# Tuning a nanobody against a peptidase M15A domain

The target is a peptidase M15A C-terminal domain-containing protein from Bacillota.

Target sequence: MALKNFTPDEFKCYCGCGLDVCEKLKGFAQNLRDYFGWPLVISSGARCPPVNRAEGGVPDSCHLTGEAFDGYFPGHMNEAVMQHMADFAVGQGIGVIRYPNQLFCHFQVYPRNSITY

Starting nanobody, numbered sequentially along the chain: EVQLQASGGGLVQAGGSLRLSCAASGSDFIIVLAAWYRQSPGKERELVAKSYGITTIYADSVKGRFTISNDAAKNTVDLQMNSLKPEDTAVYYCNAKILLLDDPDETIRNVWGQGTQVTVSS

Structure prediction before any mutation:
Amino acid sequence: MALKNFTPDEFKCYCGCGLDVCEKLKGFAQNLRDYFGWPLVISSGARCPPVNRAEGGVPDSCHLTGEAFDGYFPGHMNEAVMQHMADFAVGQGIGVIRYPNQLFCHFQVYPRNSITY
Amino acid sequence: EVQLQASGGGLVQAGGSLRLSCAASGSDFIIVLAAWYRQSPGKERELVAKSYGITTIYADSVKGRFTISNDAAKNTVDLQMNSLKPEDTAVYYCNAKILLLDDPDETIRNVWGQGTQVTVSS
């Protein structure tokens, strides 16, 4: 899917293996960007097993199957914005984990609404 | 458009230090995420350090020895490598996510630099 504000490789695994994020989440990323009106940085997309281990991911992480991405809005992140991002995600049927100490959110296909310090 | 140029690699004795630099050049831009990766022969590319916002992530194998820093005045992303070990021998690649200031769509661009070789002798 061609997205208005993201390049084709932006969600792919860093190692170059070609593992990518699913279309549902790419659509969500564009919806999130459209709703807030700010550039959204995808700080982590798909992660193949070696990349997932290197980034400290859990063995059953949704990043392994392209069913998650992490993102943030440069210059805009605070706990209130993260709460608003979480509310938007849940309203779209997208799971979310807020990381207030790192000022980013994890988004996933499967339901979740939690905070990790 | 933005290009990344990595430099600062070389041969160093174990226990020594090197500073890698990644210079970003091109149209008006800001760096919104910076990272260093490395790849040894026969191994997959691995993350060394990543920085965005107030977040900095280091691979466990380099924590306490390597420091990533961003110098906006020089448009560089540096990796200070101390207490080097033979297992740090690799080609090091810099990576950045860039926001072009003159892009009306404000699309984030993912850019990779060429590798720079680091060799640590025992």
């Amino acid at each position: 899917m061609a997205l208005k504000n993201f390049t084709p490789d932006e969600f792919k695994c860093y190692c170059g293996c070609g593992l990518d994020v699913c279309e549902k989440l790419k659509g969500f990323a564009q919806n999130l960007r459209d709703y807030f009106g700010w550039p959204l940085v995808i700080s982590s997309g798909a992660r193949c097993p070696p990349v997932n281990r290197a980034e400290g991911g859990v063995p059953d992480s949704c990043h392994l199957t392209g069913e998650a991405f992490d993102g943030y809005f440069p210059g805009h992140m605070n706990e209130a914005v993260m709460q608003h991002m979480a509310d938007f995600a849940v309203g779209q049927g997208i799971g979310v984990i807020r990381y207030p100490n790192q000022l980013f959110c994890h988004f996933q296909v499967y339901p979740r609404n939690s905070i990790t310090y | 458009e933005v290009q990344l140029q990595a430099s600062g690699g070389g041969l160093v004795q174990a226990g020594g230090s090197l500073r890698l630099s990644c210079a970003a050049s091109g149209s008006d831009f800001i760096i919104v995420l910076a990272a260093w990766y490395r790849q040894s022969p026969g191994k997959e590319r691995e993350l060394v350090a990543k920085s965005y916002g107030i977040t900095t992530i280091y691979a466990d194998s380099v924590k306490g020895r390597f420091t990533i820093s961003n110098d906006a005045a020089k448009n560089t992303v540096d990796l200070q490598m101390n207490s080097l070990k033979p297992e740090d021998t690799a080609v090091y690649y810099c990576n950045a996510k860039i926001l072009l200031l003159d892009d009306p769509d404000e699309t984030i661009r993912n850019v990779w630099g060429q590798g720079t070789q680091v060799t640590v002798s025992s």

All structures and binding effects here are computed, and only experiments could confirm them.

## Candidate 1

Problem: The binder's glycine 53 changes to glutamate, threonine 107 to isoleucine and arginine 109 to histidine. On the target, Gly53 grazes Tyr72, Thr107 rests on Asn5 and Phe6, and Arg109 brushes Thr7. Does the nanobody attach better than before?

Solution: Yes, it is predicted to attach far better, and becomes the parent sequence for further mutations. Glu53 packs against target Tyr72 and Pro74 and hydrogen-bonds to the Gly75 backbone. Ile107 meets target Asn5 and Thr7, while His109 has no steady partner. Filling the space beside glycine plausibly helps, though the three mutations share the credit.

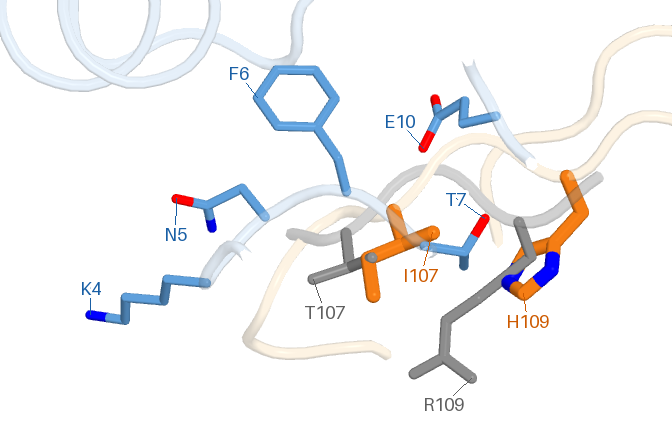
Threonine 107 to isoleucine and arginine 109 to histidine near target Asn5 and Thr7, with old side chains gray, new ones orange and target residues blue. Each close-up shows one of several predicted models, with close polar atoms joined by dashes; the text counts only contacts that most of the models share.

## Candidate 2

Problem: Leucine 33 becomes valine, threonine 55 glutamate and isoleucine 57 proline. Leu33 skims target Ser43 and Tyr72. Thr55 packs against target Gln102 and bonds to its backbone, and Ile57 grazes the same residue. Is binding preserved, improved or reduced?

Solution: Greatly reduced, the model predicts, with no reliable docking. Proline may distort the binder's CDR2 region, but any of the three could be responsible.

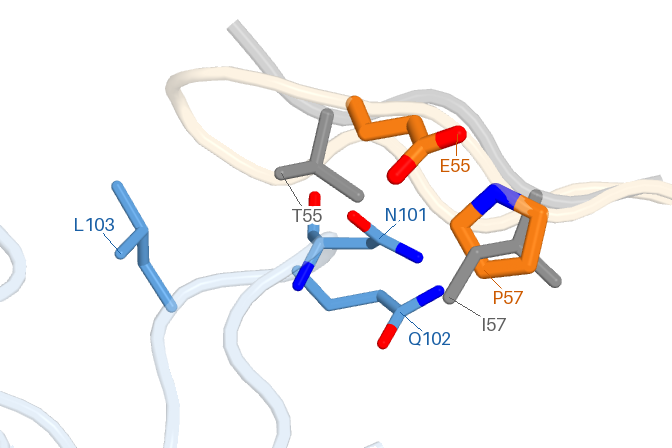
Threonine 55 to glutamate and isoleucine 57 to proline near target Gln102.

## Candidate 3

Problem: Tyrosine 52 becomes methionine, glutamate 53 proline and lysine 97 leucine. These residues hydrogen-bond to the target backbone at Gln102, Gly75 and Ile42, respectively. Would this be a stronger or weaker binder?

Solution: Much weaker, the prediction suggests, and its placement is uncertain. None of the new side chains can make those hydrogen bonds, so three anchors probably disappear together.

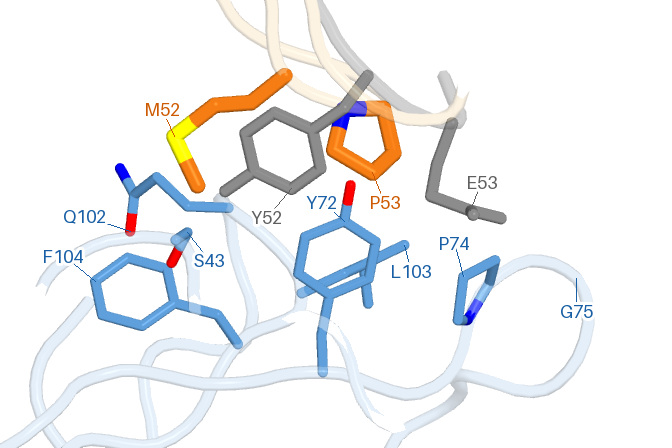
Glutamate 53 to proline and tyrosine 52 to methionine near target Tyr72, Gly75 and Gln102.

## Candidate 4

Problem: Isoleucine 54 becomes leucine, isoleucine 57 alanine and isoleucine 107 valine. On the target, Ile54 leans on Leu103, Ile57 brushes Gln102, and Ile107 contacts Asn5 and Thr7. Would this count as affinity maturation?

Solution: No, predicted affinity erodes. Val107 keeps its partners and adds target Phe6, but Leu54 and Ala57 make no lasting contact, and binder Thr55 loses its hydrogen bond. The cost likely lies in CDR2, where isoleucine's shape may suit target Leu103.

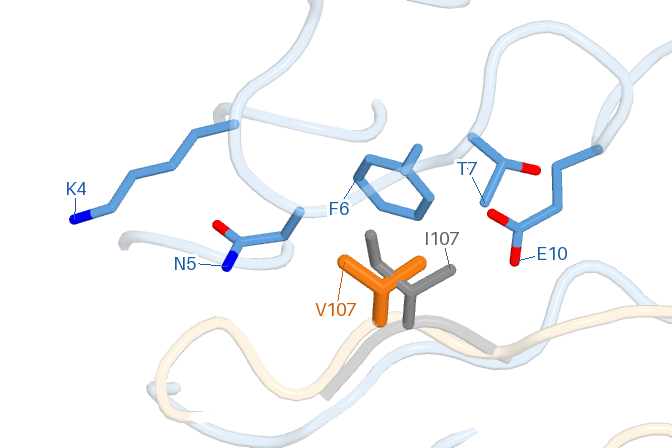
Isoleucine 107 to valine near target Asn5, Phe6 and Thr7.

## Candidate 5

Problem: The only mutation is isoleucine 108 to histidine, at a CDR3 position resting on target Val41. Does the modelled complex tighten or loosen?

Solution: It loosens sharply, and the model finds no convincing arrangement. A polar imidazole ring is probably a poor substitute for a hydrocarbon side chain against valine.

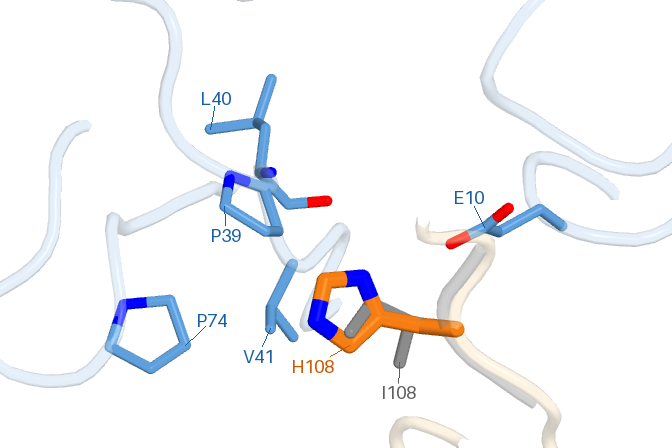
Isoleucine 108 to histidine near target Pro39 and Val41.

## Candidate 6

Problem: Tyrosine 52 becomes phenylalanine, isoleucine 108 arginine and asparagine 110 serine. On the target, Tyr52 contacts Tyr72 and Gln102, Ile108 covers Val41, and Asn110 grazes Tyr14. Does this version attach better?

Solution: No, it is expected to attach far less well. Arg108 forms a salt bridge with target Glu10 and bonds to the Asn5 and Leu40 backbones. Phe52 loses the Gln102 hydrogen bond, and Ser110 has no stable contact. Arginine's new bonds may not repay the cost of partly burying its charge.

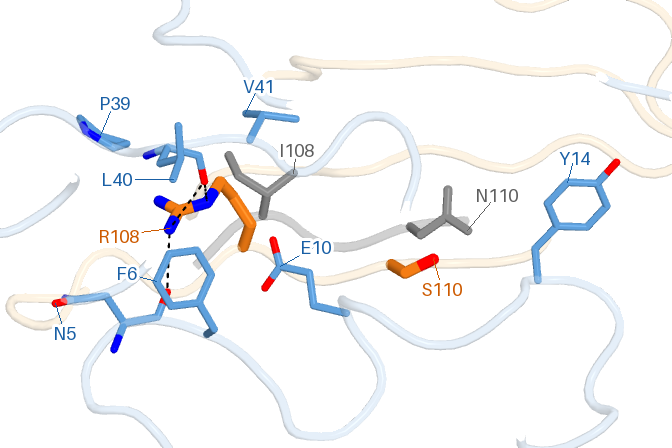
Isoleucine 108 to arginine and asparagine 110 to serine near target Glu10, Tyr14 and Val41.

## Candidate 7

Problem: Tyrosine 52 to phenylalanine now accompanies aspartate 105 to glutamate and isoleucine 107 to tyrosine. Tyr52 bonds to target Gln102, Asp105's backbone bonds to target Asn5, and Ile107 contacts target Asn5 and Thr7. Does binding hold, rise or fall?

Solution: Predicted binding falls. Glu105 keeps the backbone bond and Tyr107 adds one to target Lys4. However, Phe52 cannot bond to Gln102, and binder Glu53 slips off target Pro74, so the missing hydroxyl is a suspect.

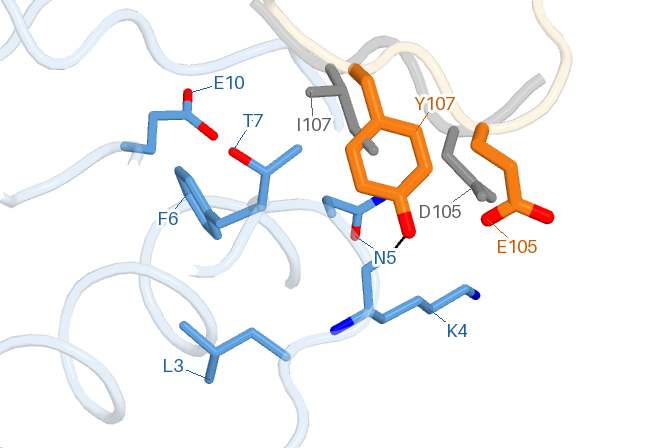
Isoleucine 107 to tyrosine and aspartate 105 to glutamate near target Lys4 and Asn5.

## Candidate 8

Problem: Valine 32, lysine 50 and isoleucine 108 each become tyrosine. Val32 sits against target Val41 and Pro74, Lys50 forms a salt bridge with target Glu55, and Ile108 also touches Val41. Is the candidate stronger or weaker?

Solution: Far weaker in the model, which cannot place it confidently. Two large rings may crowd target Val41, while the third removes a charge pair.

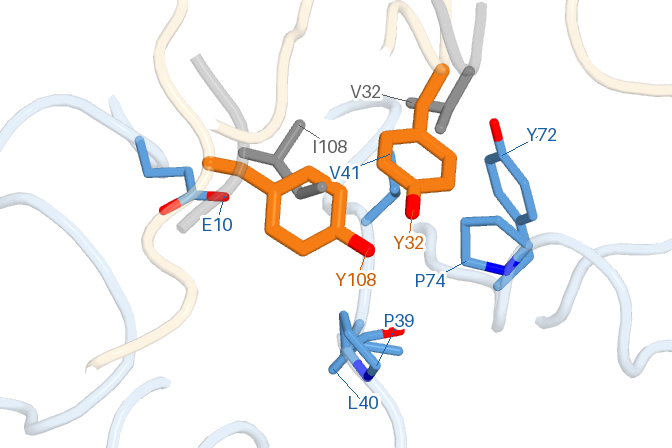
Isoleucine 108 to tyrosine and valine 32 to tyrosine near target Val41 and Pro74.

## Candidate 9

Problem: Glutamate 53 to arginine reverses the charge of a binder residue lying against target Tyr72 and Pro74 and bonded to the Gly75 backbone. Does affinity mature?

Solution: No, computed affinity erodes severely, and no dependable binding geometry emerges. Glutamate presumably accepts a hydrogen bond from the backbone NH, a role that the longer, hydrogen-donating arginine cannot fill.

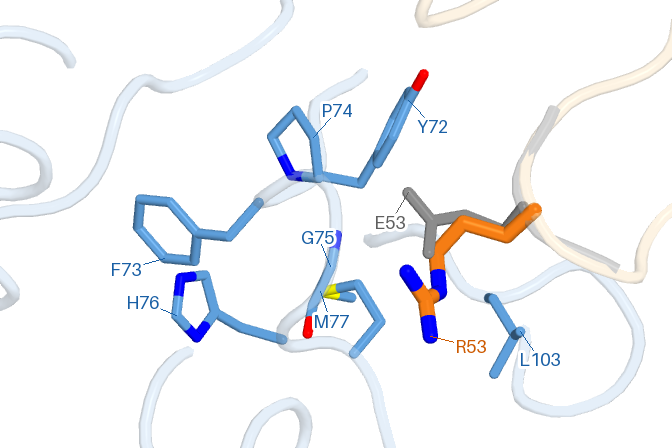
Glutamate 53 to arginine, overlaid on the parent sequence's pose, near target Tyr72, Pro74 and Gly75.

## Candidate 10

Problem: Glutamate 106 becomes valine, isoleucine 108 glutamate and asparagine 110 leucine. On the target, Glu106 pairs with Arg33 and rests on Pro39, Ile108 meets Val41, and Asn110 skims Tyr14. Is the modelled complex tighter or looser?

Solution: Much looser. Val106 merely brushes target Asn5, and neither Glu108 nor Leu110 finds a steady partner. Giving up both a salt bridge and a hydrophobic contact probably explains the drop.

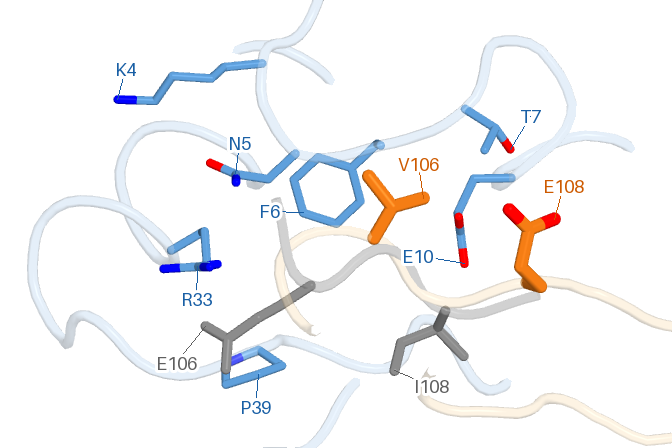
Isoleucine 108 to glutamate and glutamate 106 to valine near target Glu10, Arg33 and Pro39.

## Candidate 11

Problem: Tyrosine 52 to phenylalanine comes alone, removing just the hydroxyl from a residue that packs against target Tyr72 and bonds to the Gln102 backbone. Does the binder attach better?

Solution: No, it is predicted to attach less well. The ring settles against target Ser43, Tyr72 and Phe104, without the hydrogen bond. Binder Glu53 also leaves target Pro74, and binder Glu44 loses its salt bridge to target Arg53. The hydroxyl appears to help position the nanobody, which may partly explain candidates 6 and 7.

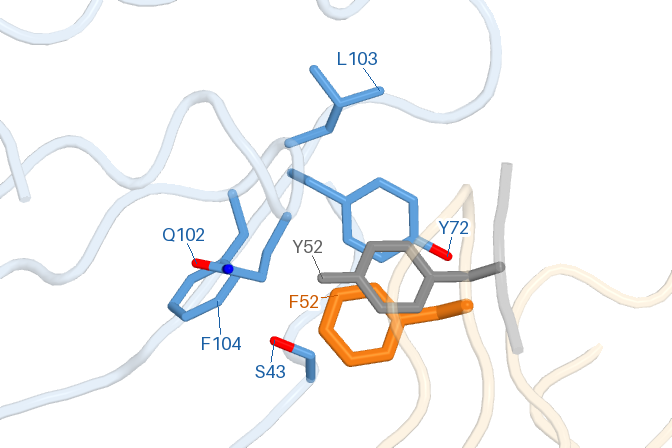
Tyrosine 52 to phenylalanine near target Tyr72, Gln102 and Phe104.

## Candidate 12

Problem: Isoleucine 54 becomes valine, isoleucine 57 leucine and isoleucine 107 threonine. Their current target partners are Leu103, Gln102 (lightly), and Asn5 with Thr7, respectively. Is binding maintained, improved or reduced?

Solution: Sharply reduced in the prediction, despite new polar contacts elsewhere. Val54 hardly reaches target Leu103, Leu57 still grazes Gln102, and Thr107 returns to Asn5 and Phe6. Weaker hydrophobic packing may contribute, but the contacts do not explain so large a loss.

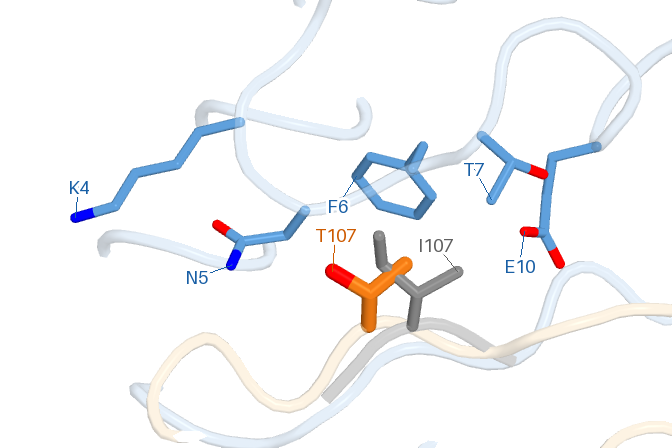
Isoleucine 107 to threonine near target Asn5, Phe6 and Thr7.

## Candidate 13

Problem: Tyrosine 52 becomes leucine, isoleucine 107 leucine and isoleucine 108 phenylalanine. On the target, Tyr52 engages Tyr72 and Gln102, Ile107 touches Asn5 and Thr7, and Ile108 covers Val41. Would binding be stronger or weaker?

Solution: Weaker, the model suggests. Phe108 spreads over target Pro39, Leu40, Val41 and Pro74, and Leu107 adds Phe6. Yet Leu52 leaves target Tyr72, and binder positions 52 and 55 both lose their bonds to Gln102. Those losses likely outweigh the extra packing.

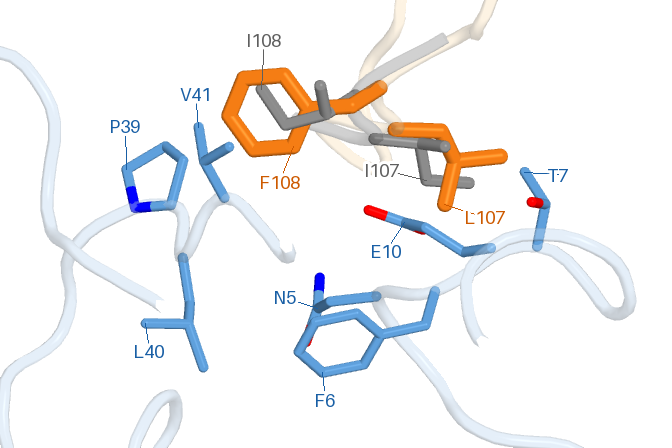
Isoleucine 108 to phenylalanine and isoleucine 107 to leucine near target Phe6, Pro39 and Val41.

## Candidate 14

Problem: Threonine 55 to isoleucine changes a CDR2 residue that leans on target Gln102 and hydrogen-bonds to its backbone. Is this an affinity-maturing mutation?

Solution: Yes, predicted affinity matures, and this becomes the parent sequence. Ile55 gives up the hydrogen bond but packs against both target Gln102 and Leu103. Covering the hydrophobic leucine seems to be worth more than threonine's polar contact.

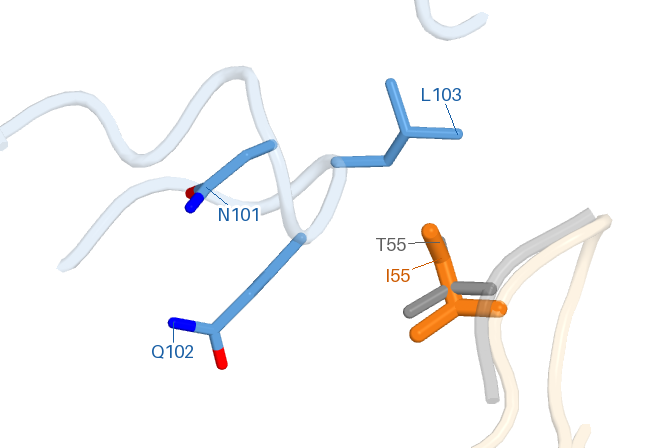
Threonine 55 to isoleucine near target Gln102 and Leu103.

## Candidate 15

Problem: Valine 32 becomes leucine, leucine 33 glutamate and isoleucine 55 threonine. On the target, Val32 contacts Val41, Pro74 and Tyr72, Leu33 brushes Ser43 and Tyr72, and Ile55 covers Gln102 and Leu103. Does the computed complex tighten or loosen?

Solution: It loosens. Leu32 keeps the packing but loses a backbone bond to target Tyr72, which Glu33 now bonds to. Thr55 gives up target Leu103, probably undoing the previous gain. Binder Lys50 and Lys97 also lose their bonds to target Glu55 and Ile42.

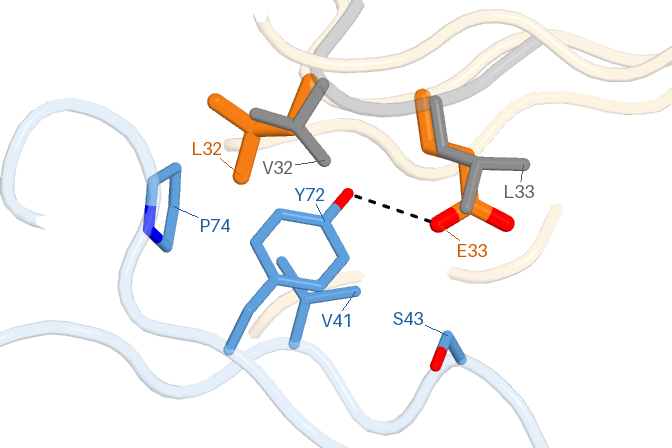
Valine 32 to leucine and leucine 33 to glutamate near target Val41, Tyr72 and Pro74.

## Candidate 16

Problem: Isoleucine 57 to glutamate puts a charge where the binder only grazes target Gln102. Is attachment any better?

Solution: No, it is predicted to be about as before, so the parent sequence stays. Glu57 touches Gln102 just as lightly, suggesting a peripheral position, although binder Lys50 loses its salt bridge.

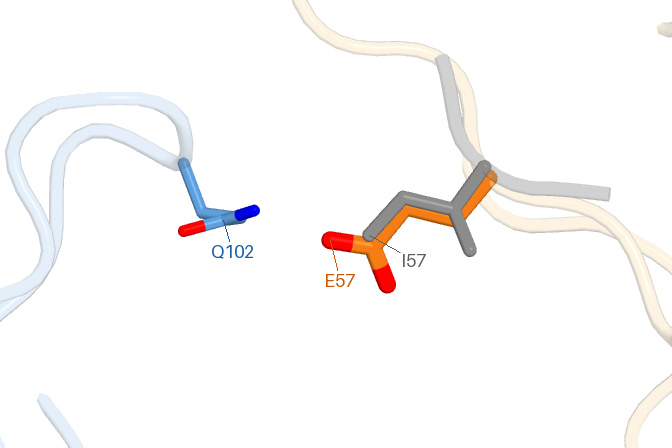
Isoleucine 57 to glutamate beside target Gln102.

## Candidate 17

Problem: Isoleucine 30 becomes lysine, valine 32 leucine and isoleucine 57 glutamate. Ile30 has no steady partner, Val32 packs against target Val41 and Pro74 with a backbone bond to Tyr72, and Ile57 skims target Gln102. Is binding preserved, improved or reduced?

Solution: Improved, according to the model, and all three mutations are kept. Leu32 retains valine's contacts, Lys30 has no lasting partner, and Glu57 stays peripheral. Binder Lys97 gains packing against target Ile42, while Leu99 leaves target Pro39. Glu57 was neutral alone, which points toward the CDR1 mutations, but the contacts offer no clear explanation.

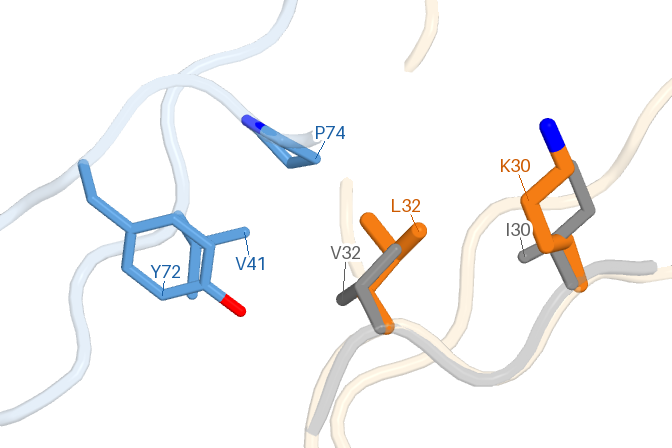
Valine 32 to leucine and isoleucine 30 to lysine, with target Val41, Tyr72 and Pro74.

## What the target wants

Candidate 17 is the best overall, with a confidently modelled interface and far better predicted binding than the start. It carries the new residues Lys30, Leu32, Glu53, Ile55, Glu57, Ile107 and His109.

Final sequence: EVQLQASGGGLVQAGGSLRLSCAASGSDFKILLAAWYRQSPGKERELVAKSYEIITEYADSVKGRFTISNDAAKNTVDLQMNSLKPEDTAVYYCNAKILLLDDPDEIIHNVWGQGTQVTVSS

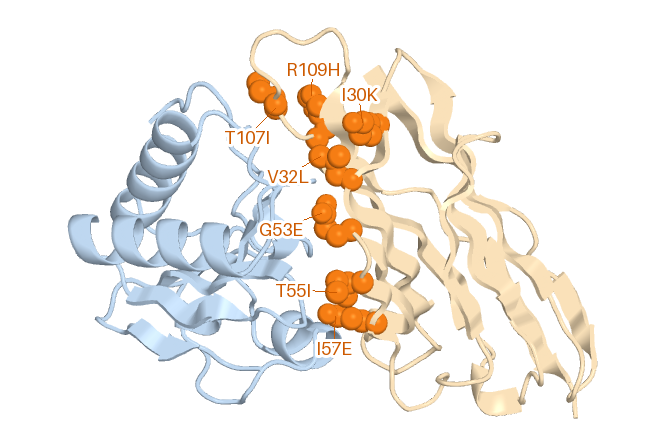
The final complex, with the target pale blue, the binder pale orange and side chains that differ from the start as orange spheres.

The predictions favor two polar anchors in CDR2: binder Tyr52, bonded to the target's Gln102 backbone, and binder Glu53, bonded to its Gly75 backbone. Beside them, isoleucines at 54 and 55 cover target Leu103.

Target Val41 appears to want aliphatic partners, supplied by binder Leu32 and Ile108, while binder Ile107 rests on target Asn5. The final model also pairs binder Glu44, Lys50 and Glu106 with target Arg53, Glu55 and Arg33, respectively, and bonds binder Lys97 to the target's Ile42 backbone. These positions were never mutated alone, so their individual worth is uncertain.

The clearest things to avoid in the binder are phenylalanine at 52, arginine at 53 and histidine at 108, each of which lowers predicted binding by itself. Charged residues at 108 and replacements for Ile54 also fare poorly, though only tested in combinations. The model is more accepting of new charge at the peripheral positions 30 and 57.